# Mutating an antibody Fv against a regulatory protein

Target, a regulatory protein or one domain of it: MKKNANPAATVAAWNSAYPAGTEVNYRSHRHATPKRTRTTTEAQVLGGHTAVVWLAGVSGCVALSHCEPA

Starting Fv, with heavy (H:) and light (L:) chains each numbered sequentially: VH: EVQLVESGGGLVQPGGSLRLSCAASGFTFSDHNMNWVRQAPGKGLEWVSYIYKSGRFIYYADSVKGRFTISRDNAKNSLYLQMNSLRAEDTAVYYCARAGNSRDTILTMEHWGQGTLVTVSS VL: DIQLTQSPSSLSASVGDRVTITCQASQDVSYALNWYQQKPGKAPKLLIYDASRLHTGVPSRFSGSGSGTDFTFTISSLQPEDIATYYCQQVFSLRSLTFGGGTKVEIK

The two are predicted to dock like this:
Amino acid sequence: MKKNANPAATVAAWNSAYPAGTEVNYRSHRHATPKRTRTTTEAQVLGGHTAVVWLAGVSGCVALSHCEPA
Amino acid sequence: EVQLVESGGGLVQPGGSLRLSCAASGFTFSDHNMNWVRQAPGKGLEWVSYIYKSGRFIYYADSVKGRFTISRDNAKNSLYLQMNSLRAEDTAVYYCARAGNSRDTILTMEHWGQGTLVTVSS
Amino acid sequence: DIQLTQSPSSLSASVGDRVTITCQASQDVSYALNWYQQKPGKAPKLLIYDASRLHTGVPSRFSGSGSGTDFTFTISSLQPEDIATYYCQQVFSLRSLTFGGGTKVEIK
């Protein structure tokens, strides 16, 4: 999950556009079938370097880059 | 003790306006998303509007878009509904409802006020 | 807009009976479905969220199940104080937090 050159800016942009509860299409990897779900949190920076969010029905946090707002 | 108290209901003519208030106490108001839900006499519940805890995200039912405006003042622990261009079908008890503030409860309506009656009649 | 159809619209049952109410969504809402109880003359009360999770302080005779489009709410042993109207609500889409039409439960 190490894909954010500026994770704080990525999180700020996401949180200004999308509340917790936002519907997303989630892919665990580039070629995975998308899973239709929703965010359960705002985005945050994990470990100082990764923009992440939590999703309904998905264990653990996920990279924001894997979530496309619906 | 969590309390939500609606006020501002009353009798109004079609085309008129009312402003509803919901005073919150007993919890950190700014941590919770808020809703207005209405119930026409003898009818079911109808979701009206939603406002995010920061006040930045707002959603309306199609039946009220362009006529109703939800707002909140987190410094005053208050939620508002400005209702314009009122119609007979807006006659209902209006409830404010507080969401939970945990990951699993952000879209629930955990606590409800007692409601305030709005009657739109000539 | 996501529509919710509750069945039945009303029912009568005896104390101790198992009561089952269904809620059908017009679109897949995953597990994002809540159940509320409204007693006569009172504001609604949250019973169940995320289809099956019991809200704090709610008696264990209440339960919910289902996902996607088909949901069930059950009272395992109806009590006199359970006279109420019960509503499902979908919360999958922030653009419309739709309620079902309600199910009125009465005691025979």

All structures and affinity rankings here come from computation, not from experiment.

## Round 1: H:R103G

H:R103G removes a CDR-H3 side chain that rests against the target's Thr40, Thr41 and Trp54.

Predicted affinity is lower, and the starting sequence remains the working design. The variant cannot be placed reliably on the target. Arginine's long side chain can lie along an aromatic ring, so glycine probably gives up useful packing and may also loosen the loop.

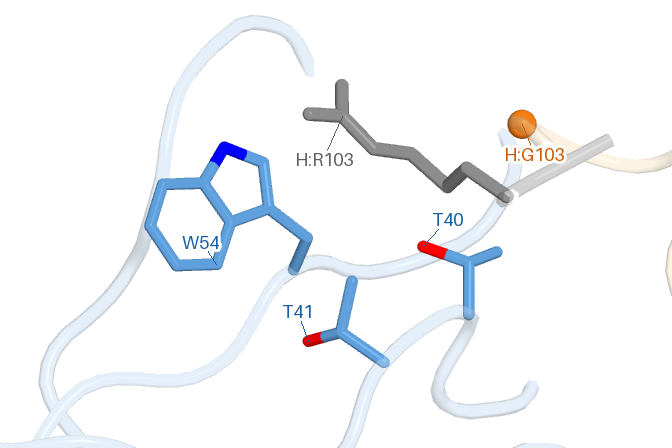
H:R103G near Thr40, Thr41 and Trp54, with the old side chain gray, the new residue orange and the target blue. Here and below, any dashes link polar atoms that lie close in one sampled model; only those that persist from model to model count as bonds in the text.

## Round 2: H:K53V, H:F57L, H:Y59V and H:R103L

In CDR-H2, H:Lys53 grazes target Glu42, H:Phe57 covers Ala17, Tyr18 and Pro19, and H:Tyr59 just reaches Pro19. They become aliphatic residues, as does H:Arg103 beside Trp54.

The set is rejected, with much lower predicted affinity and no dependable binding mode. Shorter side chains may leave gaps at both patches, but the loss cannot be assigned to any one mutation.

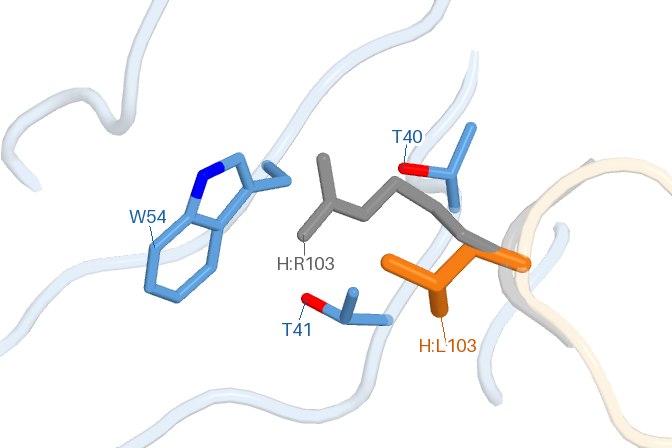
H:R103L near target Thr40, Thr41 and Trp54, with the variant laid onto the earlier design's pose.

## Round 3: L:V91D and L:L94N

Both mutations put polar groups into CDR-L3, where L:Val91 only brushes target Arg38 and L:Leu94 lies against Gly21.

Predicted affinity is higher, and the pair enters the working design. L:Asp91 forms a salt bridge and a backbone hydrogen bond with Arg38, while L:Asp50 loses its own bridge to that arginine. L:Asn94 stays against Gly21 and hydrogen-bonds to its backbone through both side chain and main chain. L:Ser93 also gains contact with Glu23.

A carboxylate complements arginine, and glycine leaves its backbone accessible to an amide. Either match could explain the gain.

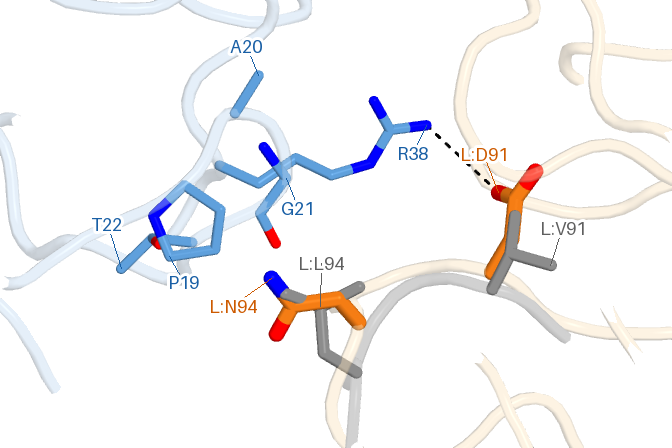
L:L94N and L:V91D with target Pro19, Ala20, Gly21, Thr22 and Arg38.

## Round 4: H:Y52F and L:F92M

H:Tyr52 in CDR-H2 contacts target Pro19 and Ala20 and hydrogen-bonds to Glu42 and the Ala20 backbone. L:Phe92 in CDR-L3 lies across Glu23, Arg36 and Thr37, with a backbone hydrogen bond to Arg38.

Together, the mutations leave predicted affinity far lower and are dropped. H:Phe52, lacking the hydroxyl, retains only Pro19. L:Met92 keeps Arg36 and Thr37 but loses Glu23 and the bond to Arg38. A new hydrogen bond from L:Gln27 to Arg36 apparently cannot compensate, though which loss matters is unresolved.

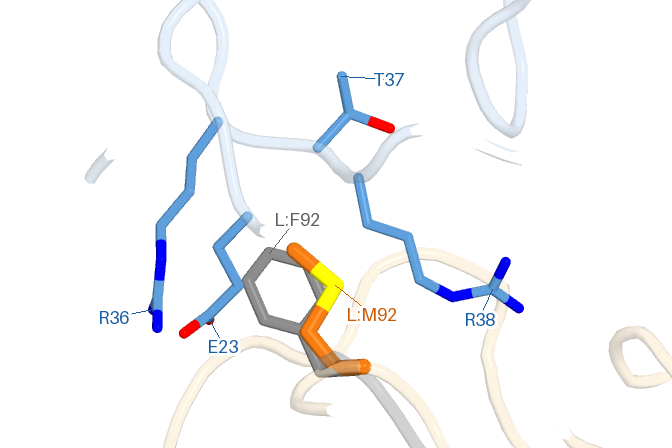
L:F92M beside target Glu23, Arg36, Thr37 and Arg38.

## Round 5: L:A32L

L:Ala32 in CDR-L1 makes only marginal contact with target Arg38. Leucine extends its hydrocarbon side chain.

This single change gives much higher predicted affinity and is carried forward. L:Leu32 settles against Arg38 and Ala56. Neighboring L:Tyr31 now contacts Ala56 and Gly57 and hydrogen-bonds to the Gly57 backbone. Leucine likely fills space that alanine left empty, helping CDR-L1 engage this target loop. Even a charged residue like arginine offers a nonpolar stem to lean on.

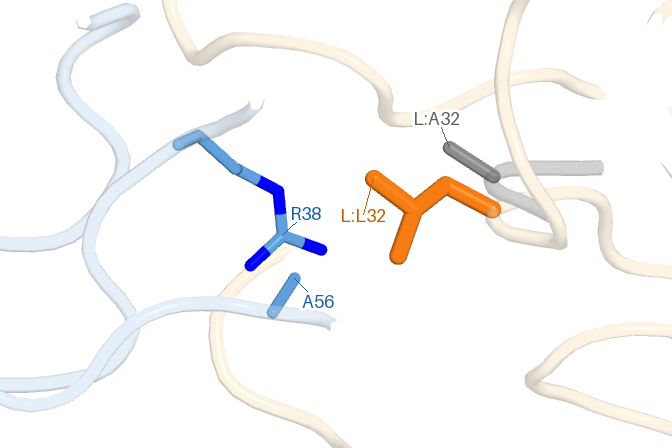
L:A32L with target Arg38 and Ala56.

## Round 6: H:Y50G, H:F57K, L:L32F and L:F92L

In CDR-H2, H:Tyr50 skims target Ala20 and H:Phe57 covers Ala17 through Pro19. L:Leu32 sits against Arg38 and Ala56, and L:Phe92 against Glu23, Arg36 and Thr37.

Predicted affinity is far lower, so none of these mutations is kept. The model finds no convincing complex. Possible causes include a cavity left by glycine, a charge on the Pro19 patch and crowding at L:32.

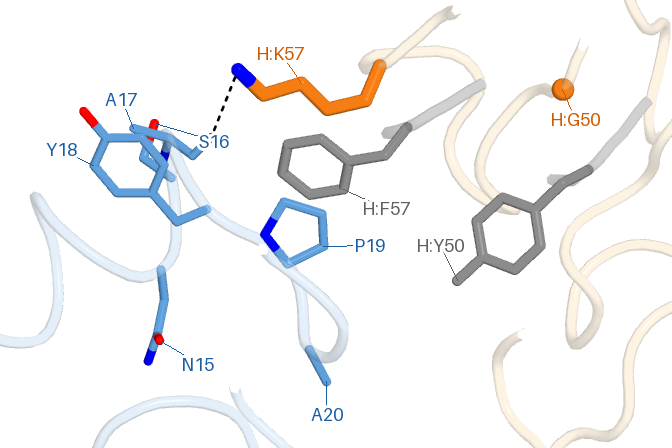
H:F57K and H:Y50G beside the target stretch from Asn15 to Ala20.

## Round 7: H:Y59F and L:Y31L

H:Tyr59 lightly touches target Pro19. L:Tyr31 contacts Ala56 and Gly57, with a hydrogen bond to the Gly57 backbone.

Predicted affinity is about the same, and the working design stands. H:Phe59 rests more fully on Pro19, while L:Leu31 has no lasting hold on the target. A gain may offset a loss, or both effects may be small.

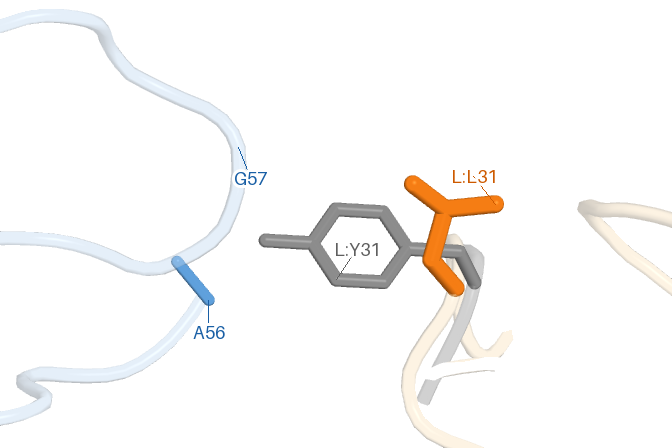
L:Y31L near target Ala56 and Gly57.

## Round 8: L:R53K

L:Arg53 in CDR-L2 has no persistent contact with the target, and lysine preserves its positive charge.

The swap leaves predicted affinity essentially unchanged and is not adopted. L:Lys53 also stays clear of the target, which probably explains why the change matters so little.

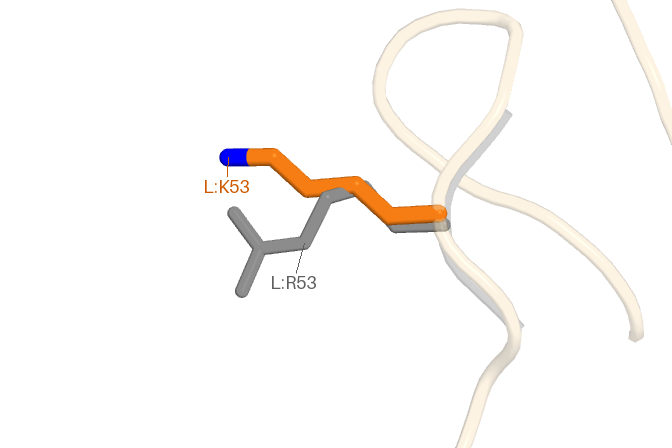
L:R53K, with no target residue close enough to be drawn.

## Round 9: H:Y50F and L:R95G

Both old residues are peripheral: H:Tyr50 grazes target Ala20, and L:Arg95 in CDR-L3 grazes Ala70.

With predicted affinity about level, the working design stays as it is. Neither replacement keeps a consistent contact, although L:Asn94 gains a hydrogen bond to the Ala20 backbone. The glancing contacts likely contributed little, and an extra modelled hydrogen bond need not bring a net gain.

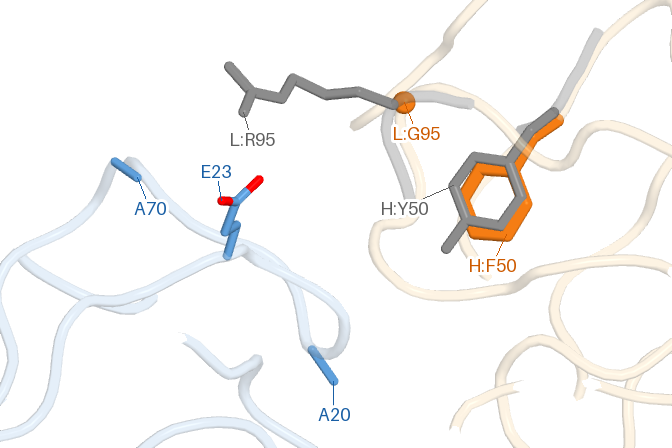
L:R95G and H:Y50F with target Ala20, Glu23 and Ala70.

## Round 10: H:Y52N, H:I58T, H:Y59F and L:Y31F

H:Tyr52 contacts target Pro19, Ala20 and Glu42, hydrogen-bonding to the latter two. H:Ile58 in CDR-H2 is off the interface, and H:Tyr59 just reaches Pro19. L:Tyr31 lies against Ala56 and Gly57 and bonds to the Gly57 backbone.

Predicted affinity is higher, and all four mutations join the working design. H:Asn52 only brushes Pro19, H:Thr58 stays off the target, and H:Phe59 rests on Pro19. L:Phe31 keeps the packing without the hydrogen bond, and L:Asn94 adds a bond to the Ala20 backbone.

The contacts do not readily explain the gain, and no mutation can be credited alone. The hydrogen bonds of H:Tyr52 appear dispensable here, so their loss is not a sure explanation for round 4.

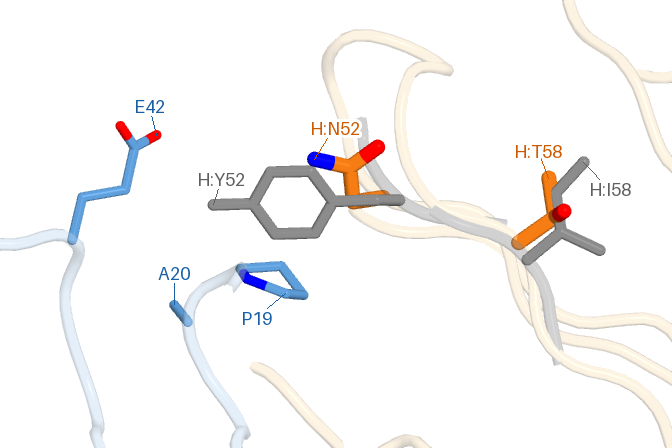
H:Y52N and H:I58T near target Pro19, Ala20 and Glu42.

## Round 11: H:N52Y, H:D104T, L:L32A and L:F92L

H:Asn52, which brushes target Pro19, and L:Leu32, which contacts Arg38 and Ala56, revert to their starting residues. H:Asp104 in CDR-H3 has no regular target contact, while L:Phe92 spans Glu23, Arg36 and Thr37.

The variant has much lower predicted affinity and is set aside. H:Tyr52 regains its packing and its bond to Glu42, H:Thr104 grazes Arg38, L:Leu92 keeps the same partners, and L:Arg95 forms a salt bridge with Glu23. However, L:Ala32 hardly reaches Arg38, L:Phe31 leaves Ala56 and Gly57, and L:Asn94 loses its bond to Ala20.

The retreat of CDR-L1 mirrors round 5, making L:L32A the leading suspect, though it is not isolated here.

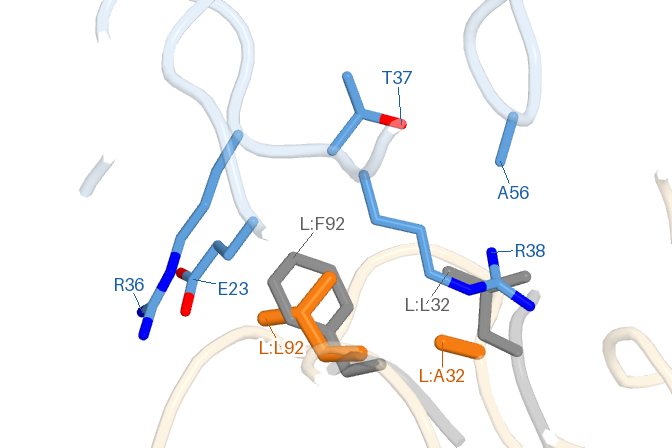
L:F92L and L:L32A with target Glu23, Arg36, Thr37, Arg38 and Ala56.

## Round 12: H:K53R, H:I106T, H:L107E and L:D91Q

H:Lys53 grazes target Glu42. In CDR-H3, H:Ile106 contacts Ala20 and Thr40, and H:Leu107 leans on Arg38, the salt-bridge partner of L:Asp91.

Predicted affinity is far lower, and the set is discarded. No reliable pose emerges. The mutations make two hydrophobic residues polar and neutralize L:91, any of which could be costly. Offering Arg38 a glutamate from another position does not rescue the combination.

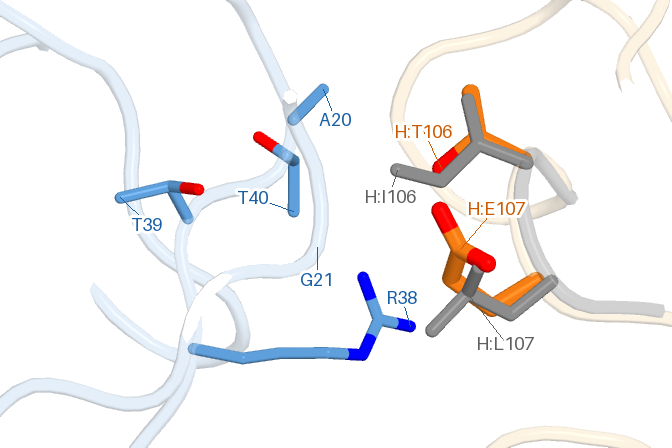
H:I106T and H:L107E near target Ala20, Gly21, Arg38, Thr39 and Thr40.

## Round 13: H:F57R and L:F92Y

H:Phe57 now covers target Ser16 through Pro19, where a helix runs into a loop. L:Phe92 lies on the strand residues Glu23, Arg36 and Thr37.

This pair yields much lower predicted affinity and is not retained. The binding mode is too uncertain for contacts to be read. Arginine may be a poor substitute for a ring against Pro19, as lysine may have been in round 6, but the added hydroxyl at L:92 could also interfere.

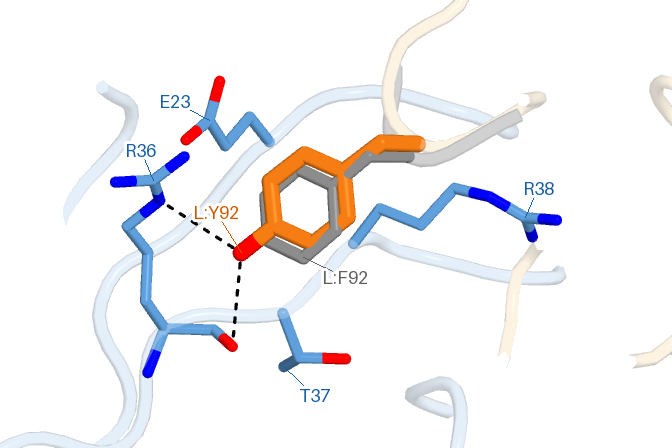
L:F92Y beside target Glu23, Arg36, Thr37 and Arg38.

## Round 14: L:F31Y, L:L32F, L:F92L and L:N94P

L:Phe31 contacts target Ala56 and Gly57, L:Leu32 contacts Arg38 and Ala56, and L:Phe92 spans Glu23, Arg36 and Thr37. L:Asn94 hydrogen-bonds to the backbone of Ala20 and Gly21.

The working design is kept, as predicted affinity is far lower. L:Tyr31 bonds to the Gly57 backbone but loses its packing, L:Phe32 additionally reaches Thr37, and L:Leu92 retains only Glu23. L:Pro94 still touches Gly21 but makes no hydrogen bonds.

Proline has neither a backbone NH nor a side-chain amide to offer. That deficit, or the larger L:32 ring displacing its neighbors, may account for the drop.

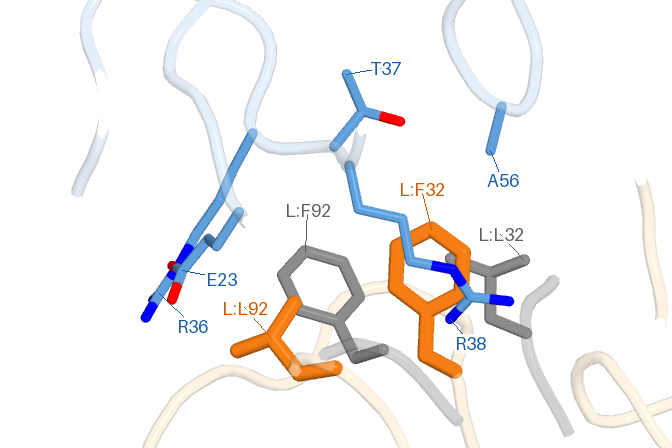
L:F92L and L:L32F with target Glu23, Arg36, Thr37, Arg38 and Ala56.

## Round 15: L:F92L

Here L:Phe92, lying against target Glu23, Arg36 and Thr37, becomes leucine with no accompanying change.

Predicted affinity hardly moves, and phenylalanine stays. L:Leu92 touches the same residues, suggesting that hydrophobic bulk suffices without aromaticity. The losses in rounds 6, 11 and 14 therefore probably came from the other mutations or their combination with this one.

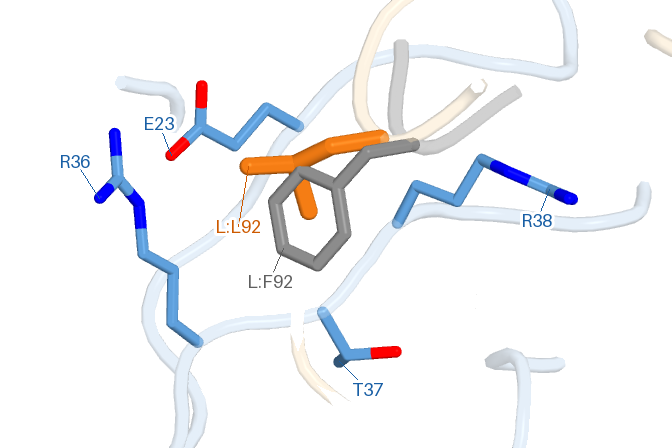
L:F92L beside target Glu23, Arg36, Thr37 and Arg38.

## Round 16: L:D91N and L:S93Q

L:Asp91 holds target Arg38 through a salt bridge and a backbone hydrogen bond. L:Ser93, also in CDR-L3, lightly touches Gly21, Glu23 and Arg38.

Much lower predicted affinity rules out the pair, which cannot be positioned with confidence. Asparagine resembles aspartate in shape but lacks its charge, so the missing salt bridge is a plausible cause, consistent with rounds 3 and 12. Glutamine could also crowd the space around L:93.

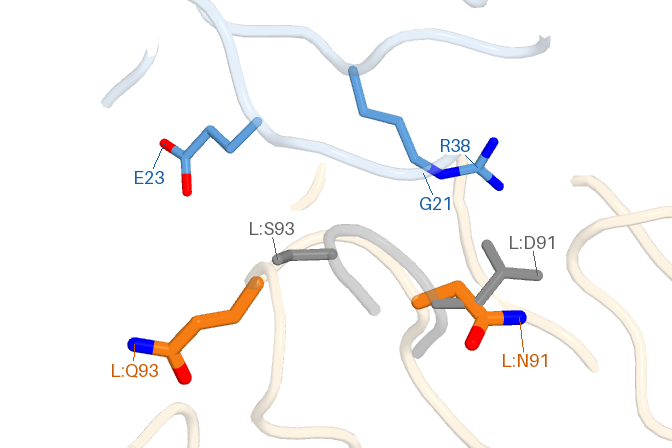
L:S93Q and L:D91N near target Gly21, Glu23 and Arg38, with the variant laid onto the earlier design's pose.

## Round 17: H:I106K

H:Ile106 nestles against target Ala20 and Thr40. Lysine replaces its branched hydrocarbon with a flexible, charged chain.

Predicted affinity is far lower, so isoleucine remains. H:Lys106 loses Ala20 and only skims Thr40. This site seems to need compact nonpolar packing, which the threonine of round 12 would also have reduced.

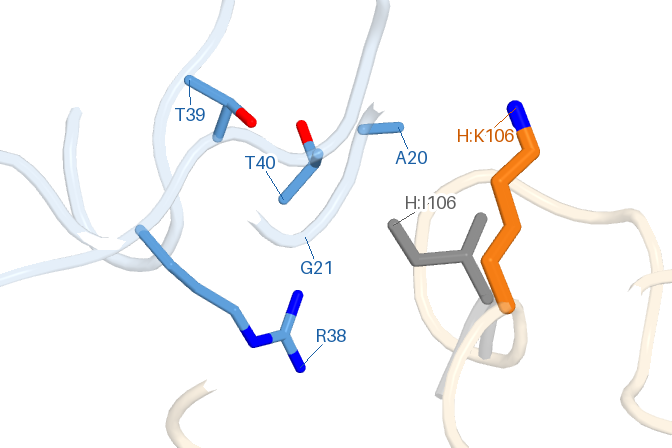
H:I106K with target Ala20, Gly21, Arg38, Thr39 and Thr40.

## Round 18: H:F57L

H:Phe57 covers target Ser16, Ala17, Tyr18 and Pro19. Leucine keeps the position hydrophobic but removes the ring.

The result is much lower predicted affinity, and the mutation is rejected. H:Leu57 still reaches Ser16, Ala17 and Pro19 but loses Tyr18. The broad, flat ring likely fits this surface better, which agrees with rounds 2, 6 and 13. The same substitution was tolerated at L:92, so its cost depends on the surface it faces.

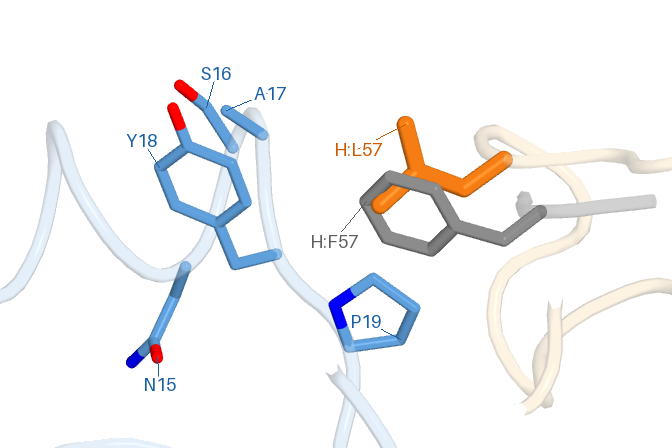
H:F57L beside target Asn15, Ser16, Ala17, Tyr18 and Pro19.

## The final design

The best design comes from round 10 and carries H:Y52N, H:I58T, H:Y59F, L:Y31F, L:A32L, L:V91D and L:L94N. Its predicted affinity is much higher than that of the starting Fv, and its interface is modelled with confidence.

Final sequence: VH: EVQLVESGGGLVQPGGSLRLSCAASGFTFSDHNMNWVRQAPGKGLEWVSYINKSGRFTFYADSVKGRFTISRDNAKNSLYLQMNSLRAEDTAVYYCARAGNSRDTILTMEHWGQGTLVTVSS VL: DIQLTQSPSSLSASVGDRVTITCQASQDVSFLLNWYQQKPGKAPKLLIYDASRLHTGVPSRFSGSGSGTDFTFTISSLQPEDIATYYCQQDFSNRSLTFGGGTKVEIK

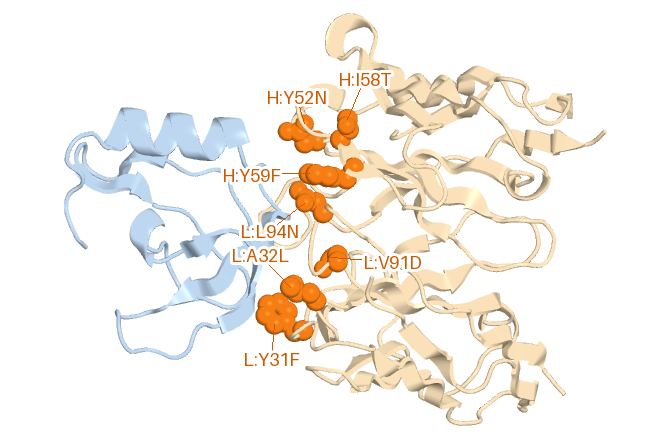
The final complex, with the target pale blue, the binder pale orange and side chains that differ from the start as orange spheres.

## What this target wants from a binder

The predictions favor surrounding target Arg38 with both charge and hydrocarbon: aspartate at L:91 and leucines at L:32 and H:107. L:Leu32 has the clearest support, reaching Ala56 and apparently helping L:Phe31 onto Ala56 and Gly57. Support for L:Asp91 and H:Leu107 comes only from combined mutations.

In the heavy chain, single mutations favor the ring of H:Phe57 over Ser16 through Pro19, the branched H:Ile106 against Ala20 and Thr40, and the long H:Arg103 against Thr40, Thr41 and Trp54. H:Phe59 adds contact with Pro19.

Exposed target backbone appears to suit polar partners, with L:Asn94 bonding to Ala20 and Gly21, and H:Arg56 to Asn15 and Ser16. L:Asp28 adds a backbone hydrogen bond with Arg36, although it and H:Arg56 were never varied. At L:92, either phenylalanine or leucine covers Glu23, Arg36 and Thr37.

The predictions argue against leucine at H:57, lysine at H:106, glycine at H:103 and a return to alanine at L:32. Less directly, they disfavor a charge at H:57, a neutral amide at L:91, phenylalanine at L:32 and proline at L:94. The changes tried at L:53 and L:95, away from the core of the interface, offer little predicted benefit.